Tuning a minibinder against an OmpA family protein

The binder covers a mixed surface on an OmpA family protein from Pseudomonadota: a stretch of sheet, the side of a helix, and a loop rich in proline and aliphatic residues. Charged side chains border its hydrophobic patches.

Target sequence: MRAASASDIYFDTNEATLTPKSDAALAEMAKLLSDNPDIDVYIVGHTDTVGGYDFNLDLSRRRAQAVVDALVGSHGVSADRVVPAGVGPLAPVASNATGDGQARNRRVELVER

Starting binder, 63 residues: MREKIIKRIKELYKELEDLSDEDFKVSTDFNDGFIGSGKLSDEELLVLVKVLEKRKKEVEERQ

In silico complex, binder last:
């Protein structure tokens, strides 16, 4: 799963809309699932800490859903293999005290089930 | 059981604080109150455990 972690999908502040910049990471996720037919995954949305917990929980869920919708709708991934989930700002990978850290935290990642 | 999952999350936060620099602690200081608030589904809490365990492995590999 190391390649899937390196291929996280990133979002701008308050955005849950995928952009063309995400196309390569989406294709990598789909290829991982195609190459490994016996795994299922969570598609996990995250935020930085700008805004309240309730808002960010909803935002992270919407980010995860957008990625699942793209994998299922545009990349031929079976819906039962990808489960969206949002954890808001609860699992940062970088400091929320810096703009660069916040940008790294605004992500969707793939986590093996 | 939801209570056991919440306990595991709190353990993982403490472990990550001990393994990580001050940036992690600053980023997570108030999460404990929200974890117990009922706003996450049971599945989302389980997912949070898996994400934090993945993060812990990543931090441990750098040490």
């Amino acid at each position: 799963m190391r390649a899937a972690s390196a291929s996280d999908i990133y979002f701008d502040t308050n955005e849950a809309t995928l952009t063309p910049k995400s196309d390569a990471a989406l294709a990598e996720m789909a290829k991982l699932l195609s190459d490994n037919p016996d795994i299922d995954v969570y598609i996990v949305g995250h935020t930085d800490t700008v805004g309240g917990y309730d808002f960010n929980l909803d935002l992270s869920r919407r980010r995860a859903q957008a990625v699942v919708d793209a994998l299922v709708g545009s990349h031929g991934v079976s819906a039962d293999r990808v489960v969206p989930a949002g954890v808001g700002p609860l699992a940062p990978v970088a400091s929320n005290a810096t703009g660069d850290g916040q940008a790294r935290n605004r992500r969707v990642e793939l986590v093996e089930r | 059981m939801r209570e056991k999952i919440i306990k595991r999350i709190k353990e993982l936060y403490k472990e990550l604080e001990d393994l990580s620099d001050e940036d992690f602690k600053v980023s997570t200081d108030f999460n404990d109150g929200f974890i117990g608030s009922g706003k996450l589904s049971d599945e989302e809490l389980l997912v949070l455990v898996k994400v934090l365990e993945k993060r812990k492995k990543e931090v441990e590999e750098r040490q």

All structures and binding calls here come from prediction, and none has been measured.

At the start, the binder's third helix lies across target Tyr42, Val44 and Ala85, forming salt bridges with target Arg61 and Glu109. Its second helix meets target Tyr53, and several binder residues gather around target Leu90 and Pro92. Each variant mutates the binder and is compared with the working design, the best so far.

The first variant, p.Gly33Gln with p.Val47Ala, is expected to be a stronger binder and becomes the working design. In the third helix, Ala47 keeps target Tyr42 but gives up target Val44 and Ala85, while binder Glu43 and Glu44 gain contacts. Gln33 makes no steady contact. The smaller alanine may let the helix settle, though glutamine could also stabilize the second helix.

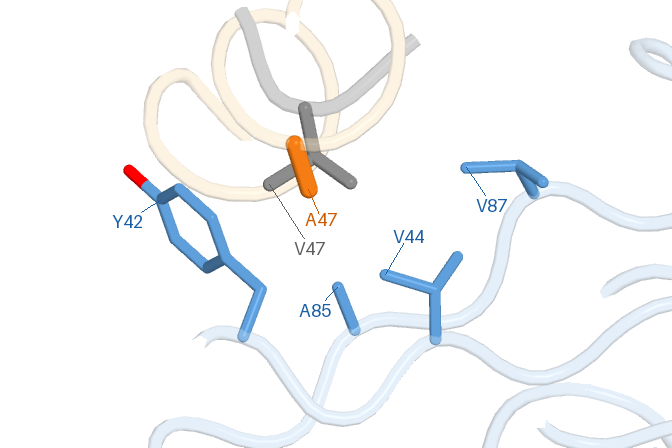
p.Val47Ala near target Tyr42, Val44 and Ala85, with the old side chain gray, the new one orange and target residues blue. In every panel, a dashed line is a polar contact in that particular model; the description keeps to bonds found in a majority of the models.

With p.Lys39Tyr, p.Lys50Met and p.Leu52Lys, predicted affinity falls sharply. Tyrosine in the binder loop cannot replace the salt bridge from Lys39 to target Asp54, and Met50 loses target Arg113. Lys52 gains a backbone hydrogen bond to target Leu90, but binder Tyr13 loses its own.

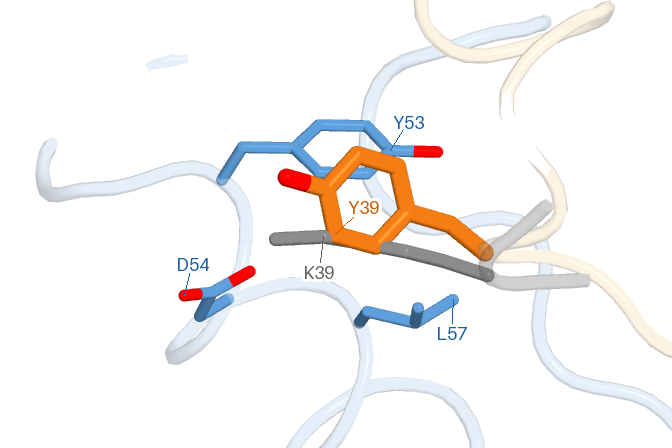
p.Lys39Tyr near target Tyr53, Asp54 and Leu57.

The pair p.Glu44Lys and p.Leu46Ile is predicted to be deleterious. Binder Glu44 paired with target Arg61 and hydrogen-bonded to the backbone of target Gly86; lysine does neither. That loss probably outweighs the closer fit of Ile46 against target Tyr42.

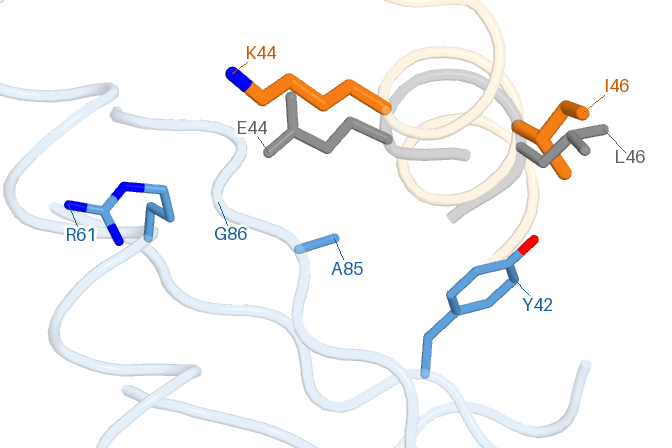
p.Glu44Lys and p.Leu46Ile with target Tyr42, Arg61 and Gly86.

Predicted binding improves with p.Ser20Gly, p.Phe30Asp and p.Phe34Tyr, and all are carried forward. In the second helix, Phe34 touched only target Tyr53, whereas Tyr34 also reaches target Leu57 and Leu90 and hydrogen-bonds to target Asp54. It is the likeliest contributor, although Asp30 also meets target Tyr53. Gly20 stays off the interface.

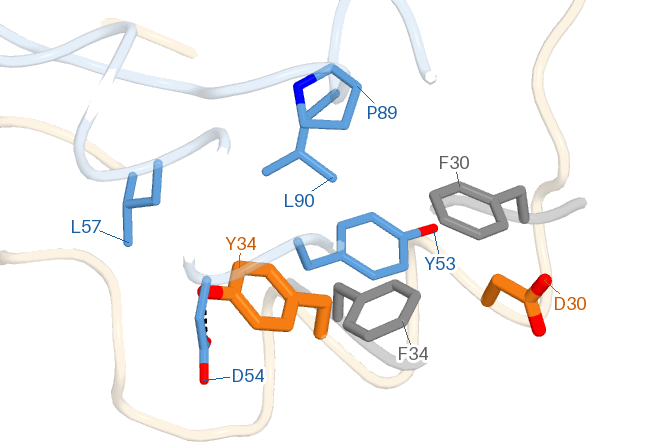
p.Phe34Tyr and p.Phe30Asp among target Tyr53, Asp54, Leu57 and Leu90.

Adding p.Lys25His and p.Ser37Glu weakens predicted binding. Neither position held the target before, and His25 now only grazes target Pro92. Binder Asn31 and Tyr34 lose hydrogen bonds, but the local contacts do not explain why.

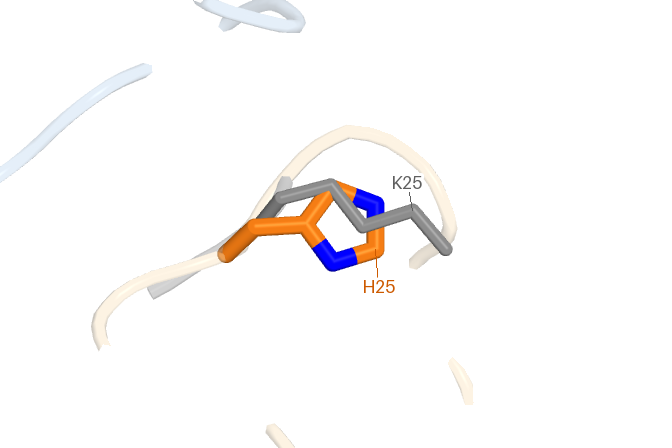
p.Lys25His, with no target residue close enough to draw.

The third-helix set p.Leu48Phe, p.Val51Gln, p.Leu52Met and p.Lys54His is expected to give a weaker binder. Phe48 adds target Ala91, but Gln51 leaves target Val44 and Met52 loosens. Perhaps most costly, His54 loses the lysine's salt bridge to target Glu109 and its backbone hydrogen bond to target Leu110.

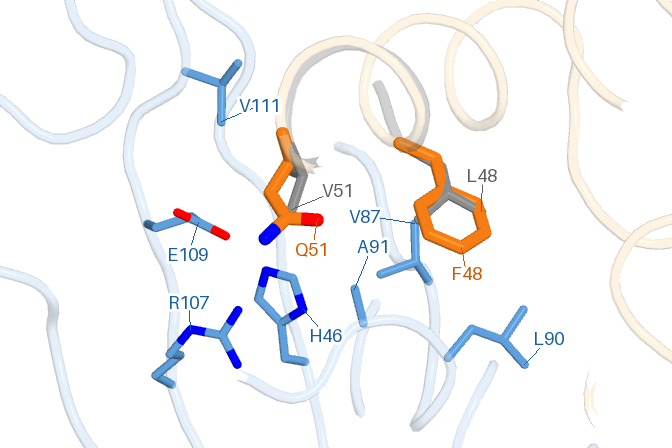
p.Val51Gln and p.Leu48Phe near target His46, Leu90 and Glu109.

For p.Lys50Met, p.Val51Thr and p.Leu52Phe, predicted binding is reduced. Met50 drops target Val111, Thr51 only brushes the sheet that valine rested on, and Phe52 reaches just target Ala91, as leucine did. Their shares cannot be separated here.

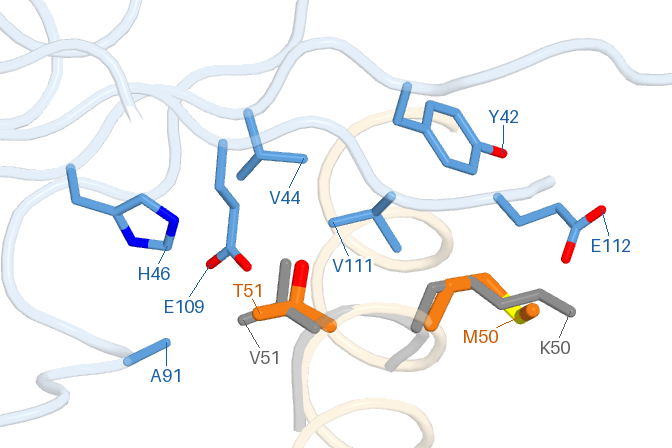
p.Val51Thr and p.Lys50Met over target Tyr42, Val44 and Val111.

Combining p.Leu46Val, p.Val51Ile, p.Leu52Phe and p.Arg55Lys makes predicted binding much weaker. The hydrophobic replacements all still pack against the target. Lys55, however, loses the arginine's packing and backbone hydrogen bond at target Val93, suggesting that positive charge alone is insufficient at this end of the third helix.

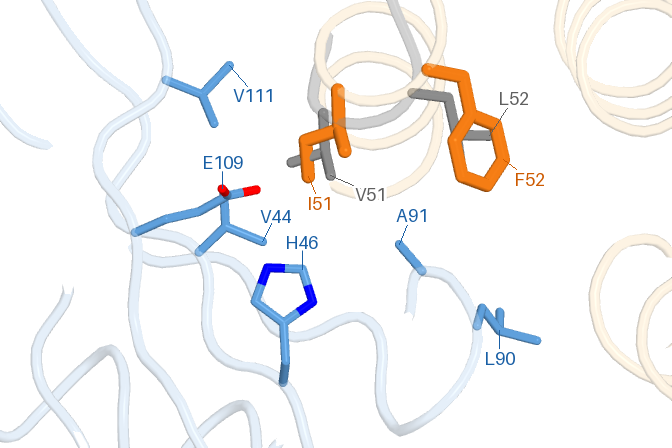
p.Val51Ile and p.Leu52Phe near target Val44, Ala91 and Val111.

Predicted affinity falls with p.Phe24Leu, p.Leu40Ile, p.Glu44Lys and p.Lys50Tyr. Leu24 keeps target Pro92 and Tyr50 keeps target Tyr42, but the β-branched Ile40 pulls back from target Leu57 and Leu90. Lys44 again forfeits the salt bridge to target Arg61, a plausible shared cause with the earlier charge reversal.

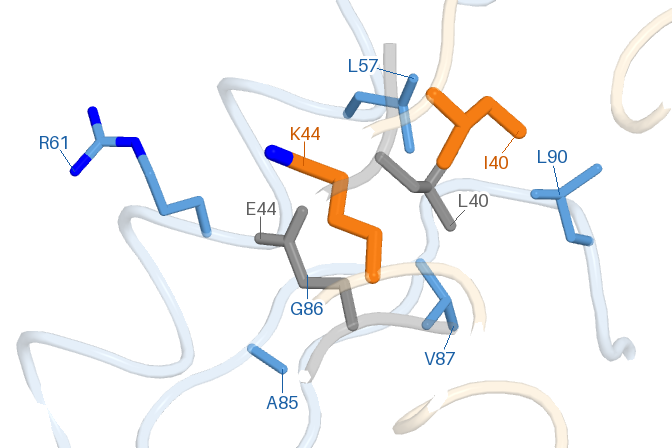
p.Glu44Lys and p.Leu40Ile near target Leu57, Arg61 and Leu90.

Together, p.Glu17Leu, p.Ile35Val, p.Lys39Glu and p.Val51Ile are predicted to be deleterious. Glu39 puts a negative charge beside target Asp54, probably turning attraction into repulsion, and the shorter Val35 scarcely reaches target Leu90. Ile51 adds target Val111, while position 17 remains out of contact.

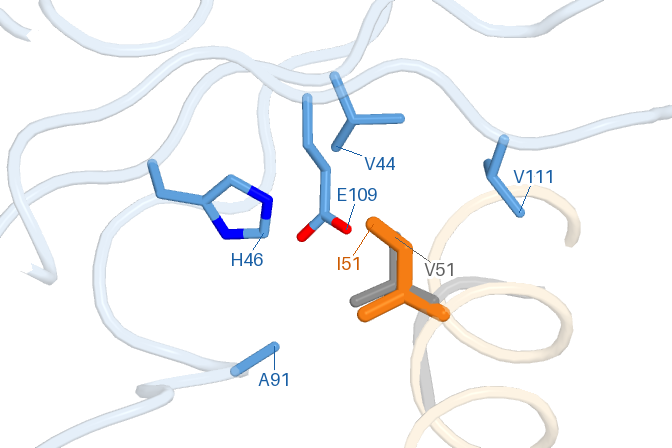
p.Val51Ile against target Val44, His46 and Val111.

With p.Thr28Glu, p.Asn31Lys, p.Asp32Glu and p.Ser41Gln, predicted binding is stronger, giving a new working design. None of the new side chains makes a firm contact, and Lys31 gives up the asparagine's hydrogen bonds to target Tyr53. The benefit may be indirect: binder Val26 gains target Leu90, Gln33 meets target Tyr53, and Tyr34 swaps its bond to target Asp54 for one to the target Tyr53 backbone.

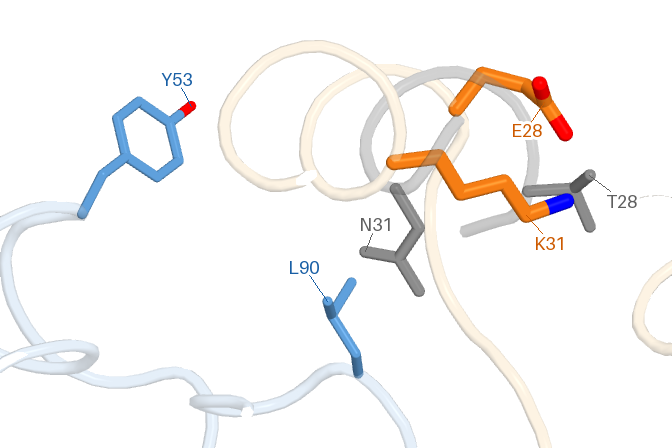
p.Asn31Lys and p.Thr28Glu near target Tyr53 and Leu90.

The variant with p.Ala47Met and p.Arg55Lys is expected to be a far weaker binder. Met47 touches more of the sheet, yet binder Glu43 and Lys50 lose contacts, as though its bulk props the helix away. Lys55 loses the arginine's packing on target Val93 and its salt bridge, in this design, to target Glu109.

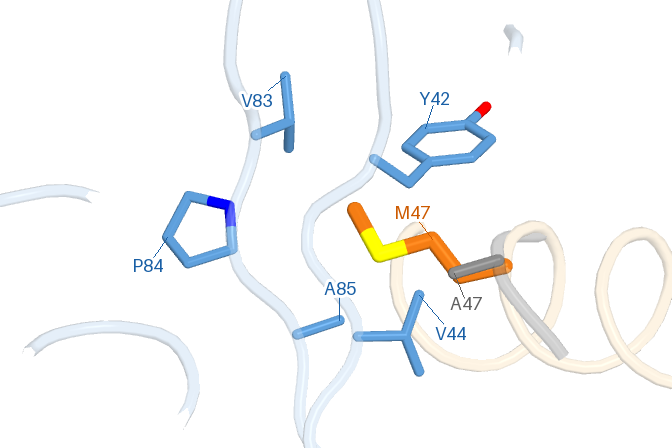
p.Ala47Met against target Tyr42, Val83, Pro84 and Ala85.

Predicted binding is reduced by p.Asp30Pro, p.Gln41Thr, p.Glu43Pro and p.Arg55Gln. Pro43 gives up a hydrogen bond to target Tyr42 and a salt bridge to target Arg113. Gln55 bonds to the backbone of target Ala91 but loses target Val93 and Glu109. Positions 30 and 41 had little contact to lose, though the prolines may disturb their helices.

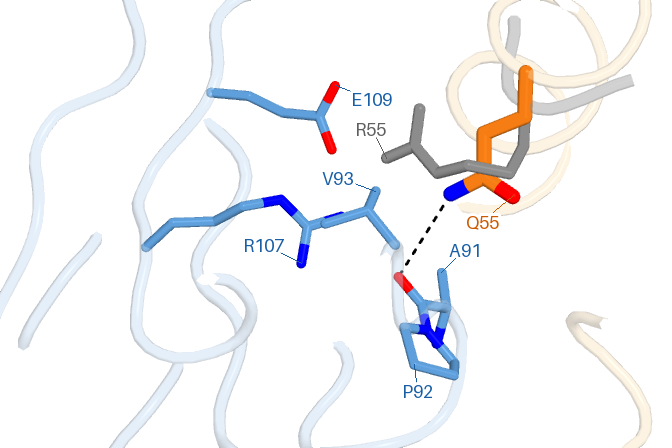
p.Arg55Gln near target Ala91, Val93 and Glu109.

The pair p.Lys25Arg and p.Val51Thr is predicted to be neutral and is not kept. Position 25 still only skims target Pro92, and Thr51 sits more loosely on the sheet. Threonine's valine-like shape seems tolerable, pointing to p.Lys50Met or p.Leu52Phe in the earlier Thr51 variant.

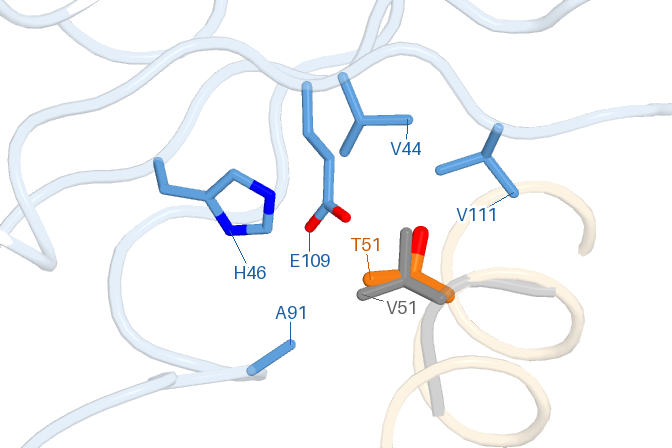
p.Val51Thr over target Val44, His46 and Val111.

With p.Lys31Met, p.Tyr34Ser, p.Glu43Phe and p.Ala47Val, predicted affinity drops steeply. Ser34 loses target Leu57, Pro89 and the backbone hydrogen bond to target Tyr53, while Phe43 trades its polar partners for target Ala85. Val47 regains its original contacts, but binder Lys50 again loses some. Met31 stays marginal. Removing the aromatic ring at 34 probably contributes.

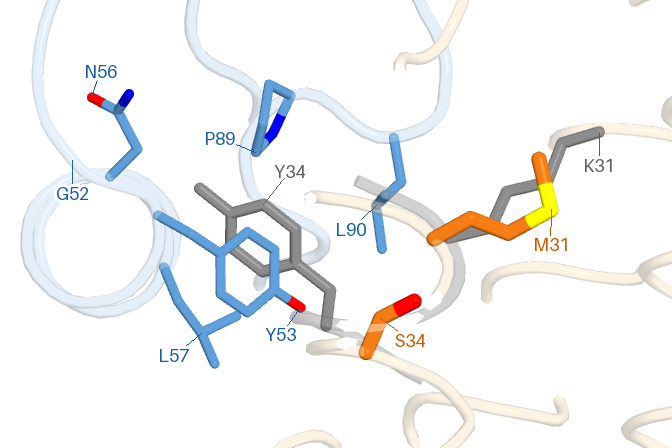
p.Tyr34Ser and p.Lys31Met near target Tyr53, Leu57 and Leu90.

After p.Asp30Phe and p.Gln41Ser, predicted binding is essentially unchanged, so the working design stands. Phe30 lies against target Thr49, Tyr53 and Pro89, which aspartate only skirted, and position 41 still just grazes target Arg61. Extra packing here appears to add little.

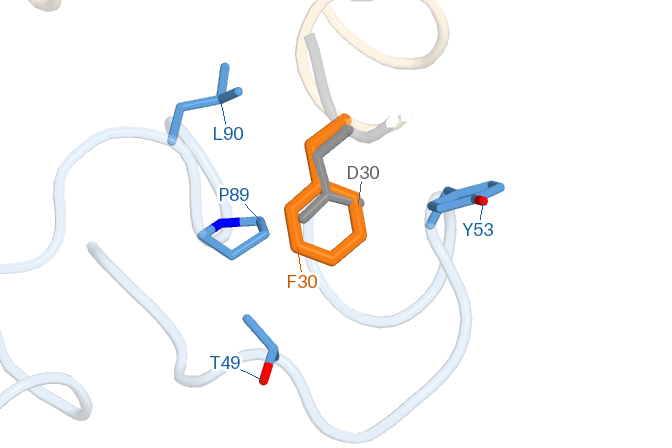
p.Asp30Phe beside target Thr49, Tyr53 and Pro89.

Introducing p.Tyr13Met and p.Tyr34His lowers predicted affinity. Met13, in the first helix, packs against target Leu90 but no longer bonds to its backbone. His34 keeps the tyrosine's packing partners but loses the backbone bond to target Tyr53. One or both hydroxyls therefore seem to matter.

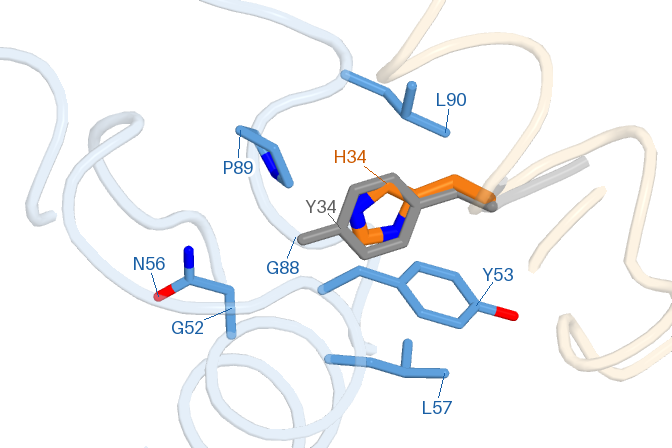
p.Tyr34His among target Tyr53, Leu57, Pro89 and Leu90.

The set p.Val26Leu, p.Asp29Ser, p.Lys31Arg and p.Lys54Met is expected to bind more weakly. Leu26 exchanges target Pro92 for Pro89, Ser29 loses a hydrogen bond to target Tyr53, and Arg31 stays peripheral. Met54, like histidine before it, loses the polar links to target Glu109 and Leu110, a likely cost.

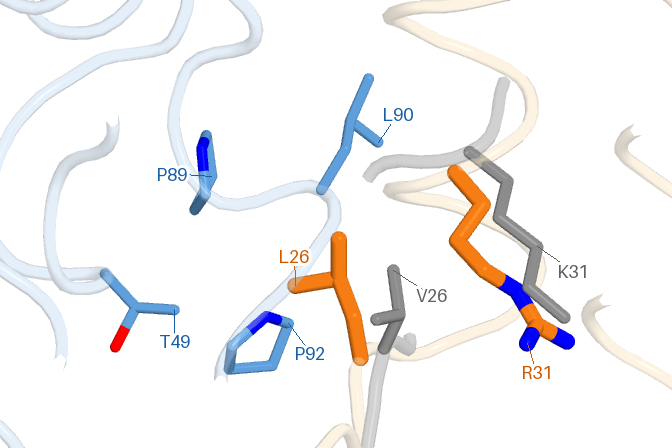
p.Val26Leu and p.Lys31Arg near target Pro89, Leu90 and Pro92.

With p.Asp23Gln, p.Asp30His, p.Glu43Asn and p.Leu46Lys, predicted binding is about the same, and none is kept. Gln23 retains target Ala94, His30 packs much as phenylalanine did, and Lys46 stays at the edge. Asn43 replaces its links to target Tyr42 and Arg113 with a backbone bond to target Pro84, so that salt bridge seems replaceable.

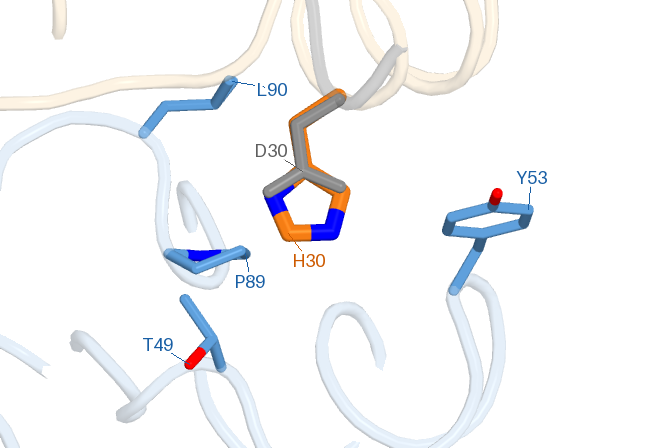
p.Asp30His beside target Thr49, Tyr53 and Pro89.

The best design overall carries p.Ser20Gly, p.Thr28Glu, p.Phe30Asp, p.Asn31Lys, p.Asp32Glu, p.Gly33Gln, p.Phe34Tyr, p.Ser41Gln and p.Val47Ala. It is expected to be a much stronger binder than the start, and its interface is modelled with confidence.

Final binder: MREKIIKRIKELYKELEDLGDEDFKVSEDDKEQYIGSGKLQDEELLALVKVLEKRKKEVEERQ

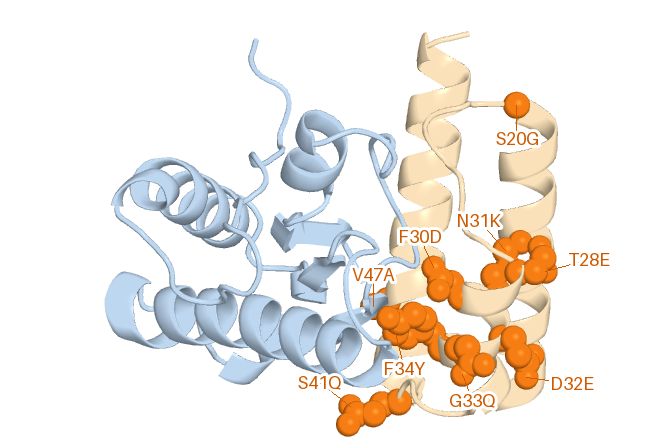
The final complex, target pale blue and binder pale orange, with side chains that differ from the start as orange spheres.

Because mutations came in groups, individual preferences remain inferences. The predictions favor a hydrophobic core around target Leu57 and Leu90, supplied by binder Val26, Tyr34, Ile35, Leu40 and Leu48, with tyrosines at 13 and 34 bonding to the target backbone. Against the sheet they favor compact side chains: alanine at binder position 47, and valine or threonine at 51.

Around that core, they favor binder Lys39 facing target Asp54, binder Glu44 facing target Arg61, binder Lys50 along target Tyr42 and Val111, and binder Lys54 and Arg55 near target Glu109 and Val93. Binder position 30 accepts aspartate or an aromatic ring. The changes to avoid, by these predictions, are charge reversal at 39 or 44, bulk at 47, loss of either tyrosine or of the lysines at 50 and 54, and replacement of Arg55, even by lysine.